# Fitting a nanobody to a basic, partly greasy helix on a bacterial Roadblock/LAMTOR2 domain protein

The target is a bacterial Roadblock/LAMTOR2 domain-containing protein, and the site on it poses a mixed chemical problem. Much of the surface is a helix that carries several positively charged side chains, yet small nonpolar residues sit among them. Beside the helix lie a proline-containing loop and strand residues that include an acid and a phenylalanine. A binder has to bury the greasy parts without leaving the charged groups poorly matched. The binder here is a nanobody, a single antibody domain that reaches its target mainly through three loops, CDR1, CDR2 and CDR3.

Every structure and every ranking described below was computed, not measured at the bench.

Target sequence: MELQETQEYLKNNLSGFIACAVVDTEHGMPLVATSIDPNLDLSVPSGFFTEAFLAAVRAFEMTDWGVLREVLIPGDPNTVVMFSLKDGAYYQNICVSSKTPLGMVRAVFNKIRKDLEKELP

Starting nanobody: QVQLVESGGGLVQAGGSLRLSCAASGFTINNYVAWWYRQAPGKEREWVAAIDLRVDERWYADSVKGRFTISRDNAKNTVYLQMNSLKPEDTAVYYCNVNSVLYDDDGEDYWGQGTQVTVSA

Structure prediction before any mutation:
């Protein structure tokens, strides 16, 4: 499954889907993105989400509490989940309605995780 | 050898019921998410029901909620889909899928061969 196809899978298979992007943490810029609004520019928020993600990575490194797997940011009306990729070199950002079960978000993402990581440089 | 075998498909009149079975062999499904997908001619494959077998959490697509019920029998290593109040638009090939939710680079994603369900008006 190619990189853009992984994002379309998330869009088509998550109840309450809003937007998603795969982000390069070195530059805080999306490699690919999709959303329910084709005019939504995810570049600006990706920089702020990258700061939050890298702070979590650093906290796990400083405390030696293990490997960061995900960052969960529950909001109202939407929730953001950021899944670590390639040991924090990238992350998958997903925004869904806060009514969407988190178990579903994790299970749907896990369907494409392997293909996604193989497509990253 | 890992295998998923679906059964229980057939022809049924609108308003009728069918129960699909997915029997797994070569592995124990207890630590996986089991999914029922369907694909109608000319349409993309879509999930309709899922169960996280670790925690017994269940999810349904809006199009089938209240009509379909996913369940399990651990002793038989089997997942079921009870389909009630069937409509002609439920006509499709139904596939069983089992997928790991754990962080596992080997990405276990098993599919059955499918069973045809046909609902006549």
């Amino acid at each position: 499954m190619e990189l853009q196809e992984t994002q379309e899978y998330l869009k088509n298979n998550l109840s309450g889907f809003i937007a998603c992007a795969v982000v390069d943490t070195e530059h805080g810029m999306p490699l690919v993105a999709t959303s329910i609004d084709p005019n939504l520019d995810l570049s600006v928020p990706s920089g702020f989400f990258t700061e939050a993600f890298l702070a979590a990575v650093r906290a796990f490194e400083m405390t030696d509490w293990g490997v960061l797997r995900e960052v969960l940011i529950p909001g109202d009306p939407n929730t953001v989940v950021m899944f670590s990729l390639k040991d924090g070199a990238y992350y998958q950002n997903i925004c869904v309605s806060s009514k969407t079960p988190l178990g579903m978000v994790r299970a749907v993402f896990n369907k494409i995780r392997k293909d996604l990581e193989k497509e990253l440089p | 050898q890992v295998q998923l075998v679906e059964s229980g498909g057939g022809l049924v009149q609108a308003g009728g019921s069918l129960r699909l079975s997915c029997a797994a062999s070569g592995f124990t499904i207890n630590n996986y998410v089991a999914w029922w997908y369907r694909q109608a001619p000319g349409k993309e494959r879509e999930w309709v029901a899922a169960i996280d077998l670790r925690v017994d959490e269940r999810w349904y697509a809006d199009s089938v909620k209240g009509r379909f019920t996913i369940s399990r029998d651990n002793a038989k290593n089997t997942v079921y889909l009870q389909m009630n109040s069937l409509k002609p638009e439920d006509t499709a090939v139904y596939y069983c899928n089992v997928n790991s939710v754990l962080y596992d680079d080997d990405g276990e994603d098993y599919w059955g061969q499918g069973t045809q369900v046909t609902v006549s008006a």

Residues are numbered sequentially along each chain as shown, not by an antibody numbering scheme. In the starting model, the binder's Trp35 (CDR1) and Trp59 (CDR2) covered nonpolar parts of the helix, while CDR3 supplied polar contacts, among them a salt bridge from Asp109 to the target's Lys111. The framework helped too: Tyr37 hydrogen-bonded to the target's Tyr9, and Trp47 to the backbone of its Asn13. Each variant below was built on the best design so far and compared with it.

## p.Trp35Met/p.Asn99Asp/p.Val101Leu

This variant changed one CDR1 residue and two in CDR3. Trp35 lay against the target's Ala107, Val108 and Lys111. Asn99 also rested on Lys111, while Val101 only grazed Asn110.

The variant ranked far worse, and the starting design was kept. The model found no reliable placement for the altered binder, so there were no new contacts to interpret. Methionine covers less surface than tryptophan and is not aromatic, which may have hurt, but three mutations came together and none can be singled out here.

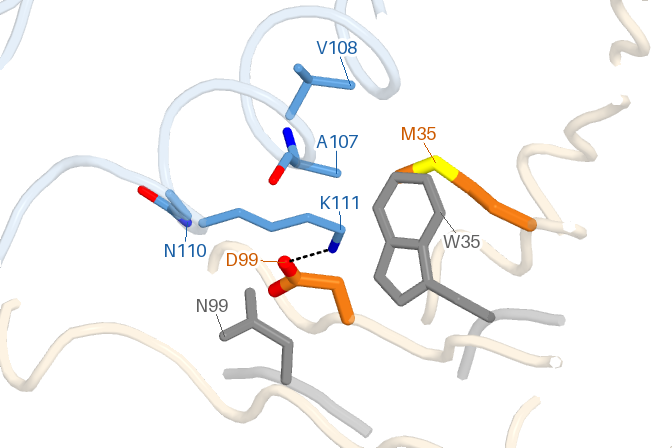
Close-up of p.Trp35Met and p.Asn99Asp, with the old side chains in gray, the new ones in orange and the target's Ala107, Val108, Asn110 and Lys111 in blue. Dashes in these pictures mark polar contacts in a single prediction; a bond that most other predictions lack is treated as absent in the text.

## p.Trp59Phe

Trp59, in CDR2, packed against the target's Pro101, Gly103, Met104 and Ala107. The mutation replaced it with a smaller aromatic residue.

The variant ranked about level with the best design so far, which was left unchanged. Phe59 still covered Pro101, Gly103 and Met104 but no longer reached Ala107, while the binder's Val101 now packed on Asn110. Probably the smaller ring kept enough nonpolar contact to make the exchange nearly neutral.

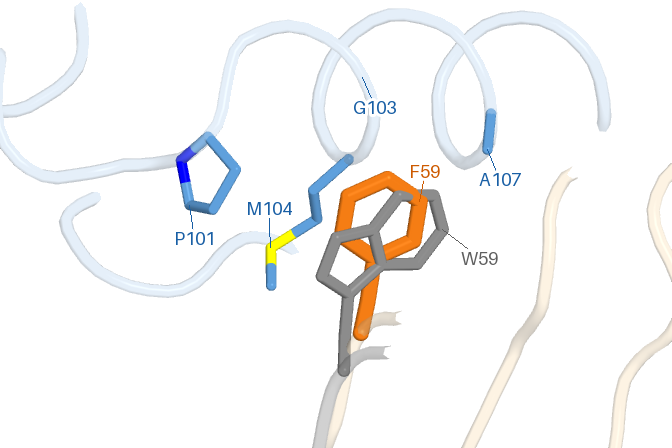
Close-up of p.Trp59Phe beside the target's Pro101, Gly103, Met104 and Ala107.

## p.Leu102Pro

Leu102 sits in CDR3. Although nonpolar, it made only marginal contact with the target's Asn110. The mutation put the more compact proline in its place.

This variant ranked better and became the best design so far. Pro102 packed against both Arg106 and Asn110. As a single mutation, it can be credited with the predicted gain; the likely reason is that the smaller nonpolar side chain fitted more closely against these two residues.

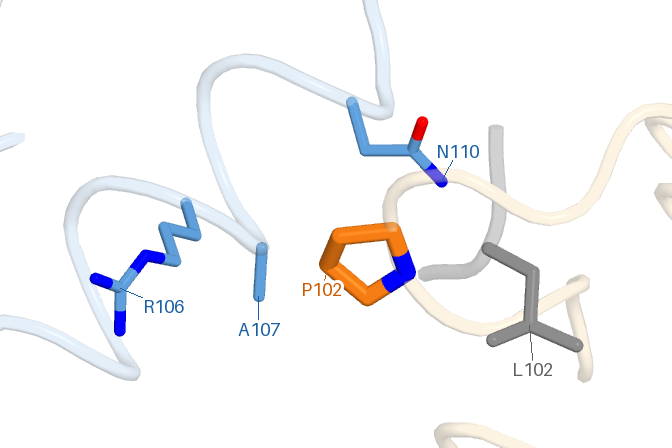
Close-up of p.Leu102Pro beside the target's Arg106, Ala107 and Asn110.

## p.Asn99Leu

With Pro102 in place, the CDR3 residue Asn99 made only light contact with the target's Asn110 and Lys111. The mutation exchanged its polar side chain for a nonpolar one of similar size.

The variant ranked worse, so Asn99 stayed. Leu99 actually packed more fully on Asn110 and Lys111, and the backbone of the binder's Gly107 gained a hydrogen bond to Lys114. Against that, Trp47 lost its hydrogen bond to the backbone of Asn13. A plausible further cost is that leucine offers a charged lysine no polar partner.

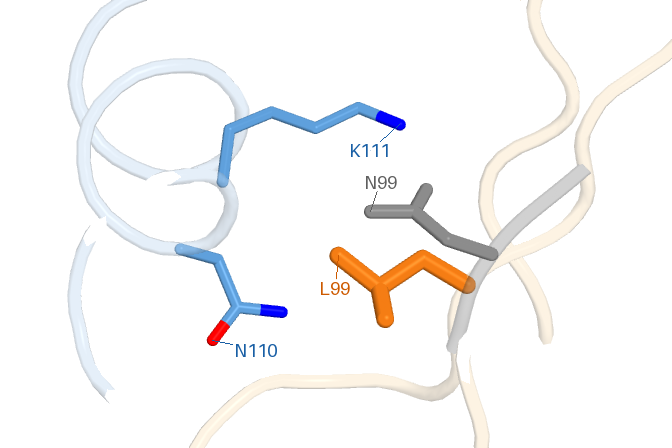
Close-up of p.Asn99Leu beside the target's Asn110 and Lys111.

## p.Glu57Arg/p.Tyr103Asn/p.Gly107Trp

Here one CDR2 residue and two CDR3 residues changed. Glu57 skirted the target's Pro101 and Gly103, and Gly107 just met Lys114. Tyr103 was far more engaged: it packed on Arg69, Glu70 and Phe83 and hydrogen-bonded to Glu70.

The variant ranked far worse and was dropped. Its binding pose could not be predicted with confidence. Losing the aromatic ring at 103 is a reasonable suspect, since asparagine is too small to cover the same surface, but the other two mutations may have contributed.

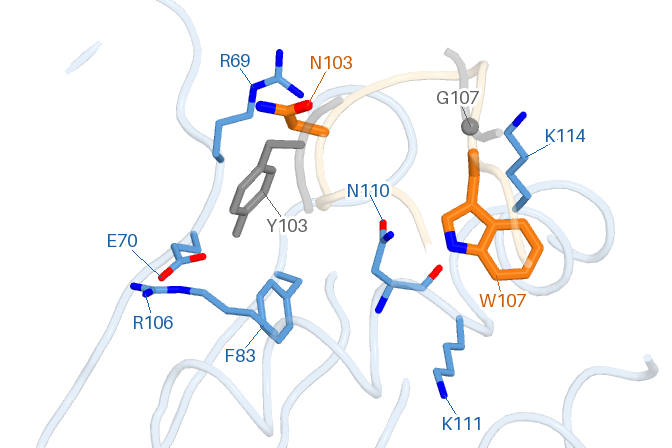
Close-up of p.Tyr103Asn and p.Gly107Trp near target residues including Arg69, Glu70, Phe83, Lys111 and Lys114.

## p.Asn31Asp/p.Arg58Ile/p.Asn99Asp

These mutations fell in CDR1, CDR2 and CDR3 respectively. Neither Asn31 nor Arg58 held a steady contact with the target. Asn99 lightly touched the target's Asn110 and Lys111.

The variant ranked better, and all three mutations were carried forward. Asp99 packed on Lys111 and formed a salt bridge with it, whereas Asp31 and Ile58 still had no steady contact. Pairing a negative charge with the lysine probably helped, although the contribution of the other two mutations was not separated out.

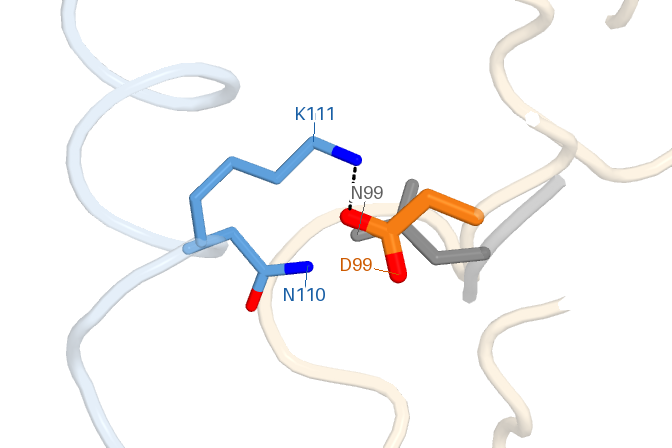
Close-up of p.Asn99Asp beside the target's Asn110 and Lys111.

## p.Asn97Trp/p.Asp99Tyr/p.Ser100Arg

Three nearby CDR3 residues changed together. Asn97 hydrogen-bonded to the target's Lys111, Asp99 packed on that lysine and formed its salt bridge, and the backbone of Ser100 hydrogen-bonded to Asn110.

This variant ranked far worse, leaving the best design so far in place. No trustworthy arrangement emerged for the new side chains. One likely problem is charge: the mutations removed an acid facing a lysine and added an arginine to an already basic neighborhood. Their separate effects remain unknown.

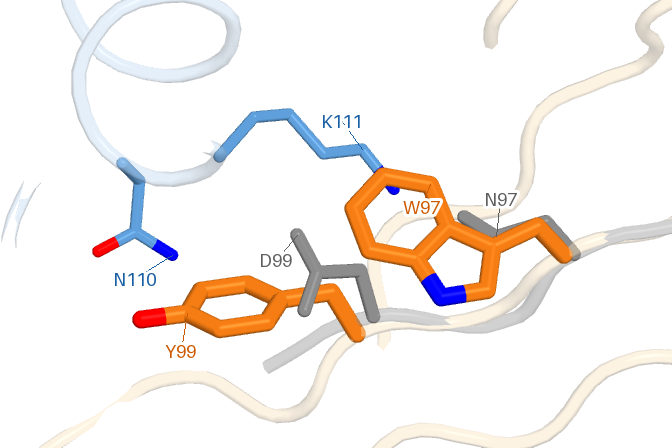
Close-up of p.Asn97Trp and p.Asp99Tyr beside the target's Asn110 and Lys111, with the variant laid onto the earlier design's pose.

## p.Trp35Met

This variant changed only Trp35 in CDR1, which still packed on the target's Ala107, Val108 and Lys111.

It ranked far worse, and tryptophan was retained. The model again could not settle on a pose. This time the predicted loss belongs to one mutation, which also makes it a strong candidate for the failure of the earlier combination containing p.Trp35Met. Methionine is nonpolar, so greasiness alone seems not to be enough; the breadth of the aromatic side chain probably matters.

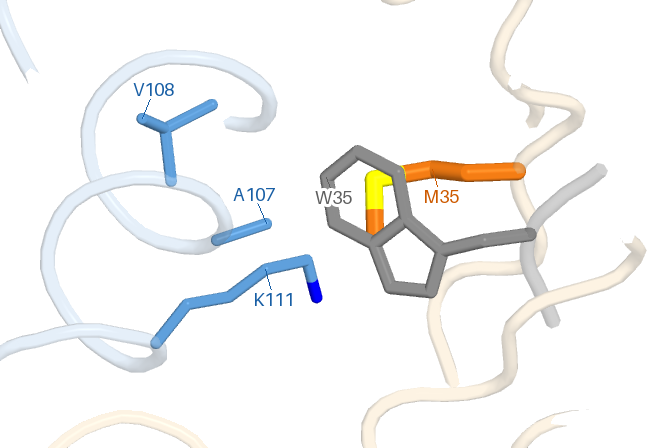
Close-up of p.Trp35Met beside the target's Ala107, Val108 and Lys111.

## p.Asp99Ser/p.Pro102Trp/p.Tyr103Lys

All three mutations were in CDR3. Asp99 held its salt bridge to the target's Lys111, Pro102 packed on Arg106 and Asn110, and Tyr103 packed on Arg69 while hydrogen-bonding to Glu70.

The variant ranked far worse and was not adopted. Ser99 merely brushed Lys111, Trp102 moved onto Arg69, and Lys103 had no steady contact. The set gave up a charge pair and an anchoring aromatic residue, which plausibly explains the result, though not how much each mutation cost.

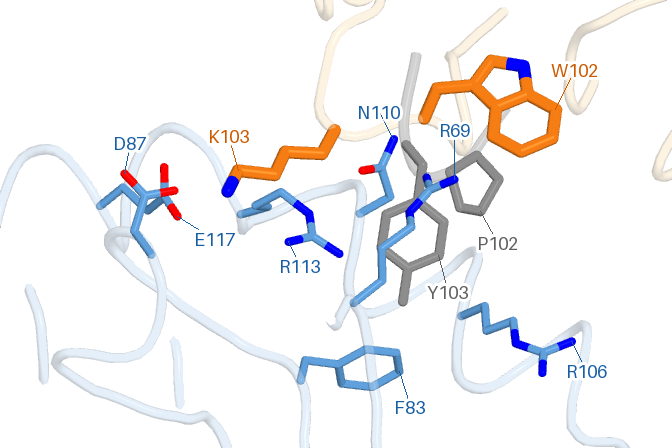
Close-up of p.Pro102Trp and p.Tyr103Lys near target residues including Arg69, Phe83, Arg106 and Asn110.

## p.Leu53Gly/p.Val55Thr/p.Pro102Gly

Leu53 and Val55, both in CDR2, had no steady contact with the target. Pro102 in CDR3 packed on Arg106 and Asn110.

The variant ranked far worse, so the previous residues stayed. Gly53 and Thr55 remained without steady contacts. Gly102 touched Asn110 and Arg113 only lightly, although the binder's Tyr103 gained packing on Arg113. Glycine has no side chain to fill proline's place, a likely part of the loss, but the CDR2 mutations cannot be cleared.

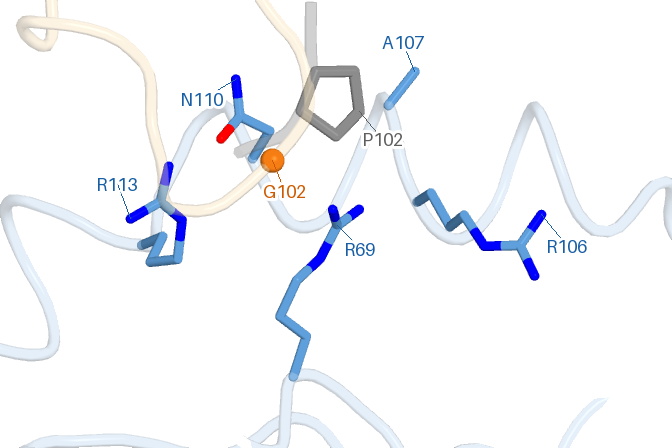
Close-up of p.Pro102Gly near the target's Arg69, Arg106, Ala107, Asn110 and Arg113.

## p.Trp35Met/p.Pro102Asn/p.Asp105Leu

This variant combined the CDR1 change at Trp35 with two CDR3 mutations. Trp35 covered the target's Ala107, Val108 and Lys111; Pro102 packed on Arg106 and Asn110; Asp105 made slight contact with Lys114.

It ranked far worse, and nothing was carried forward. The computed pose was too uncertain to read. Since p.Trp35Met alone had ranked far worse, it could account for this outcome, which therefore says little about Asn102 or Leu105.

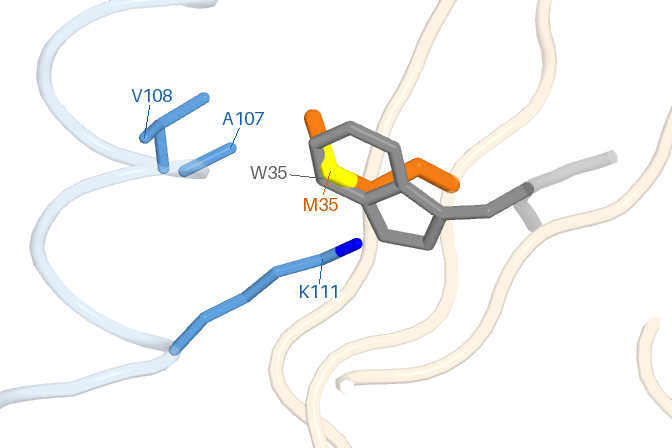
Close-up of p.Trp35Met beside the target's Ala107, Val108 and Lys111.

## p.Asn97Asp/p.Asp99Tyr/p.Ser100Asp

The same CDR3 stretch changed again, now with acids at 97 and 100. Asn97 hydrogen-bonded to the target's Lys111, Asp99 formed a salt bridge with it, and Ser100 used its backbone to hydrogen-bond to Asn110.

The variant ranked far worse; the best design so far stood. Once more, no dependable pose resulted. Perhaps acids elsewhere in the loop could not replace the one at 99, but the predictions do not show which mutation did the damage.

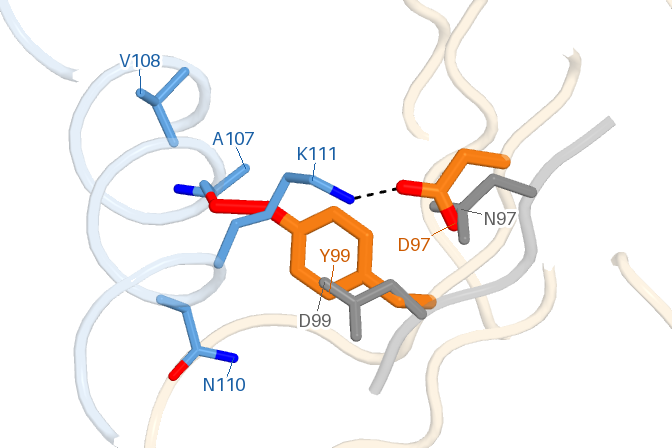
Close-up of p.Asn97Asp and p.Asp99Tyr near the target's Ala107, Val108, Asn110 and Lys111.

## p.Tyr103Arg

Tyr103 in CDR3 packed on the target's Arg69 and hydrogen-bonded to Glu70. This variant replaced it with a long, positively charged residue.

The variant ranked worse, and tyrosine was kept. Arg103 still packed on Arg69, but that put two like charges close together. The hydrogen bond to Glu70 was gone, and the binder's Pro102 lost its packing on Arg106. Charge repulsion is the simplest explanation.

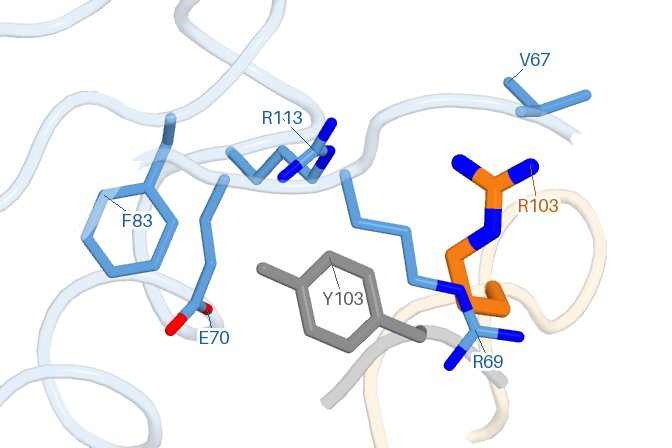
Close-up of p.Tyr103Arg near the target's Val67, Arg69, Glu70, Phe83 and Arg113.

## p.Asp52Asn/p.Val101Leu/p.Gly107Ser

Asp52 in CDR2 had no steady contact with the target. In CDR3, Val101 lightly touched Asn110, and Gly107 did the same to Lys114.

This variant ranked better and became the best design so far, with all three mutations kept. Ser107 hydrogen-bonded to Lys114 and packed on it. Asn52 still made no steady contact, and Leu101 touched Asn110 as lightly as valine had. The added polar side chain at 107 is the clearest candidate for the predicted gain, but it was never tested alone.

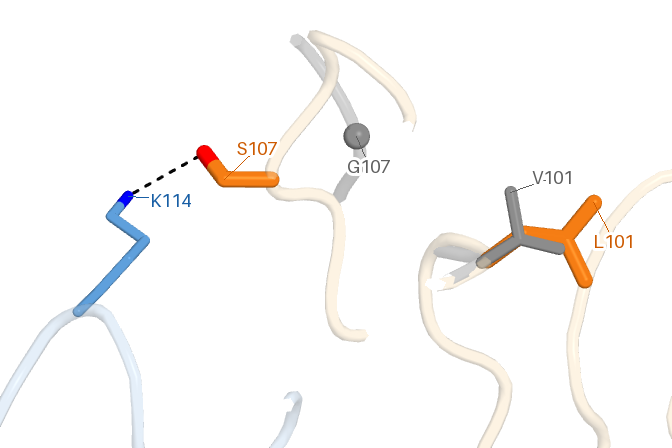
Close-up of p.Val101Leu and p.Gly107Ser with the target's Lys114.

## p.Pro102Arg

Pro102 in CDR3 packed on the target's Arg106 and Asn110. The mutation introduced a longer side chain with a positive charge.

The variant ranked far worse, and proline remained. Arg102 made only slight contact with Asn110 and Arg113. Leu101 gained packing on Ala107 and Tyr103 on Arg113, but Ser107 lost its packing on Lys114. Another positive charge beside this basic surface was probably unfavorable, and here the predicted loss belongs to a single mutation.

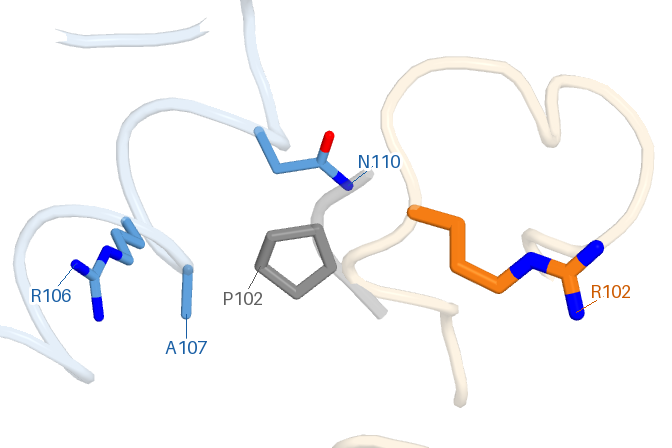
Close-up of p.Pro102Arg beside the target's Arg106, Ala107 and Asn110.

## p.Asn97Leu/p.Asp99Trp/p.Ser107Thr

These three CDR3 residues all served the target's lysines. Asn97 hydrogen-bonded to Lys111, Asp99 formed a salt bridge with it, and Ser107 both hydrogen-bonded to and packed on Lys114.

The variant ranked far worse and was set aside. The model gave no clear position for the mutated loop. Two polar or charged partners of Lys111 had become nonpolar or largely so, a likely handicap; the effect of the milder serine-to-threonine change cannot be judged from this set.

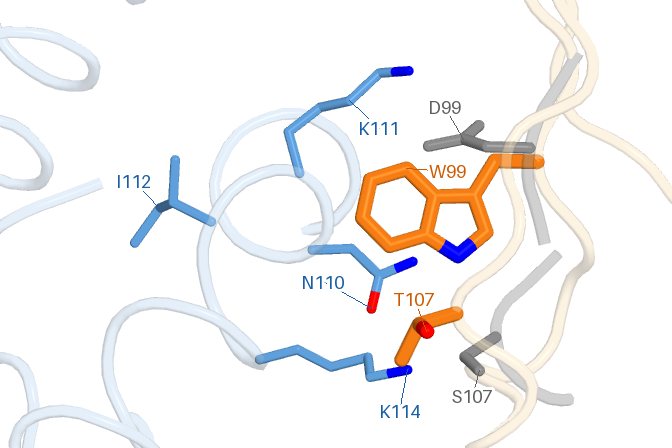
Close-up of p.Asp99Trp and p.Ser107Thr near the target's Asn110, Lys111, Ile112 and Lys114, with the variant laid onto the earlier design's pose.

## p.Trp35Arg/p.Ser100Tyr/p.Leu101Ile

Trp35 in CDR1 packed on the target's Ala107, Val108 and Lys111. In CDR3, the backbone of Ser100 hydrogen-bonded to Asn110, which Leu101 also touched lightly.

This variant ranked far worse, so none of its mutations was kept. Its predicted pose was unreliable. Arginine at 35 would swap a broad aromatic surface for a positive charge near Lys111, a plausible cause, though the CDR3 mutations changed alongside it.

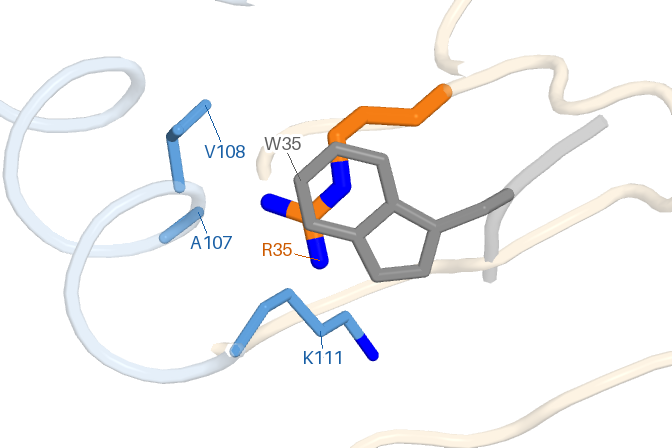
Close-up of p.Trp35Arg beside the target's Ala107, Val108 and Lys111.

## The overall best design

The best design overall was the one reached with p.Asp52Asn/p.Val101Leu/p.Gly107Ser, which also carried p.Leu102Pro and p.Asn31Asp/p.Arg58Ile/p.Asn99Asp. It ranked far better than the starting design, and its interface was modelled with confidence. Whether it binds in reality is unknown.

Final nanobody: QVQLVESGGGLVQAGGSLRLSCAASGFTINDYVAWWYRQAPGKEREWVAAINLRVDEIWYADSVKGRFTISRDNAKNTVYLQMNSLKPEDTAVYYCNVDSLPYDDDSEDYWGQGTQVTVSA

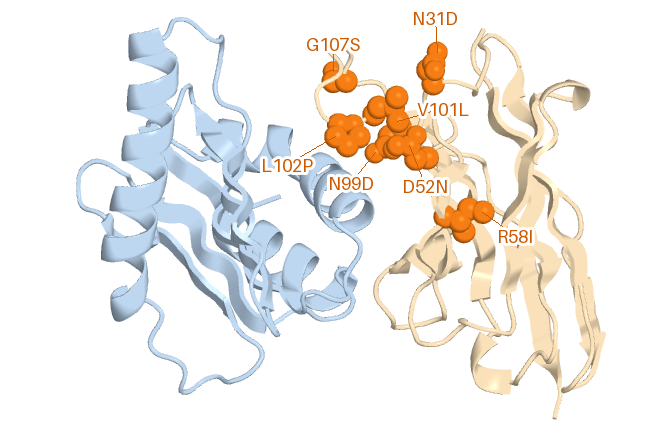
The whole final complex, with the target in pale blue, the binder in pale orange and the side chains that differ from the starting design as orange spheres.

## What this target wants from a binder

The predictions favor broad aromatic side chains over the nonpolar part of the helix. Trp35 is the clearest case: methionine alone ranked far worse, and arginine failed as part of a set. Position 59 is more forgiving, since phenylalanine did about as well as tryptophan. The framework residues Tyr37 and Trp47 also make contacts worth preserving, although neither was varied.

Around the target's Lys111, they favor polar and acidic partners. Asp99 came in with an improved set, and leucine there had ranked worse than asparagine. Asn97 and Asp109 also engage this lysine, but Asn97 was changed only in combinations and Asp109 not at all. Nearby, the backbone of Ser100 contacts Asn110; its replacements were likewise tested only in sets. Ser107 appears to suit Lys114, with the same reservation about its companions.

Position 102 favors compact, nonpolar proline: leucine ranked lower and arginine far lower, each in a single-mutation comparison. Glycine, tryptophan and asparagine also failed there, but always with other changes. Position 103 favors tyrosine, which can pack on Arg69 and hydrogen-bond to Glu70; arginine alone ranked worse, while asparagine and lysine were tried only in sets.

What to avoid, then, is extra positive charge at 102 or 103, loss of the aromatic surface at 35, and a purely nonpolar side chain facing Lys111 from position 99. More contact is not always better: Leu99 packed more fully than asparagine and still ranked worse.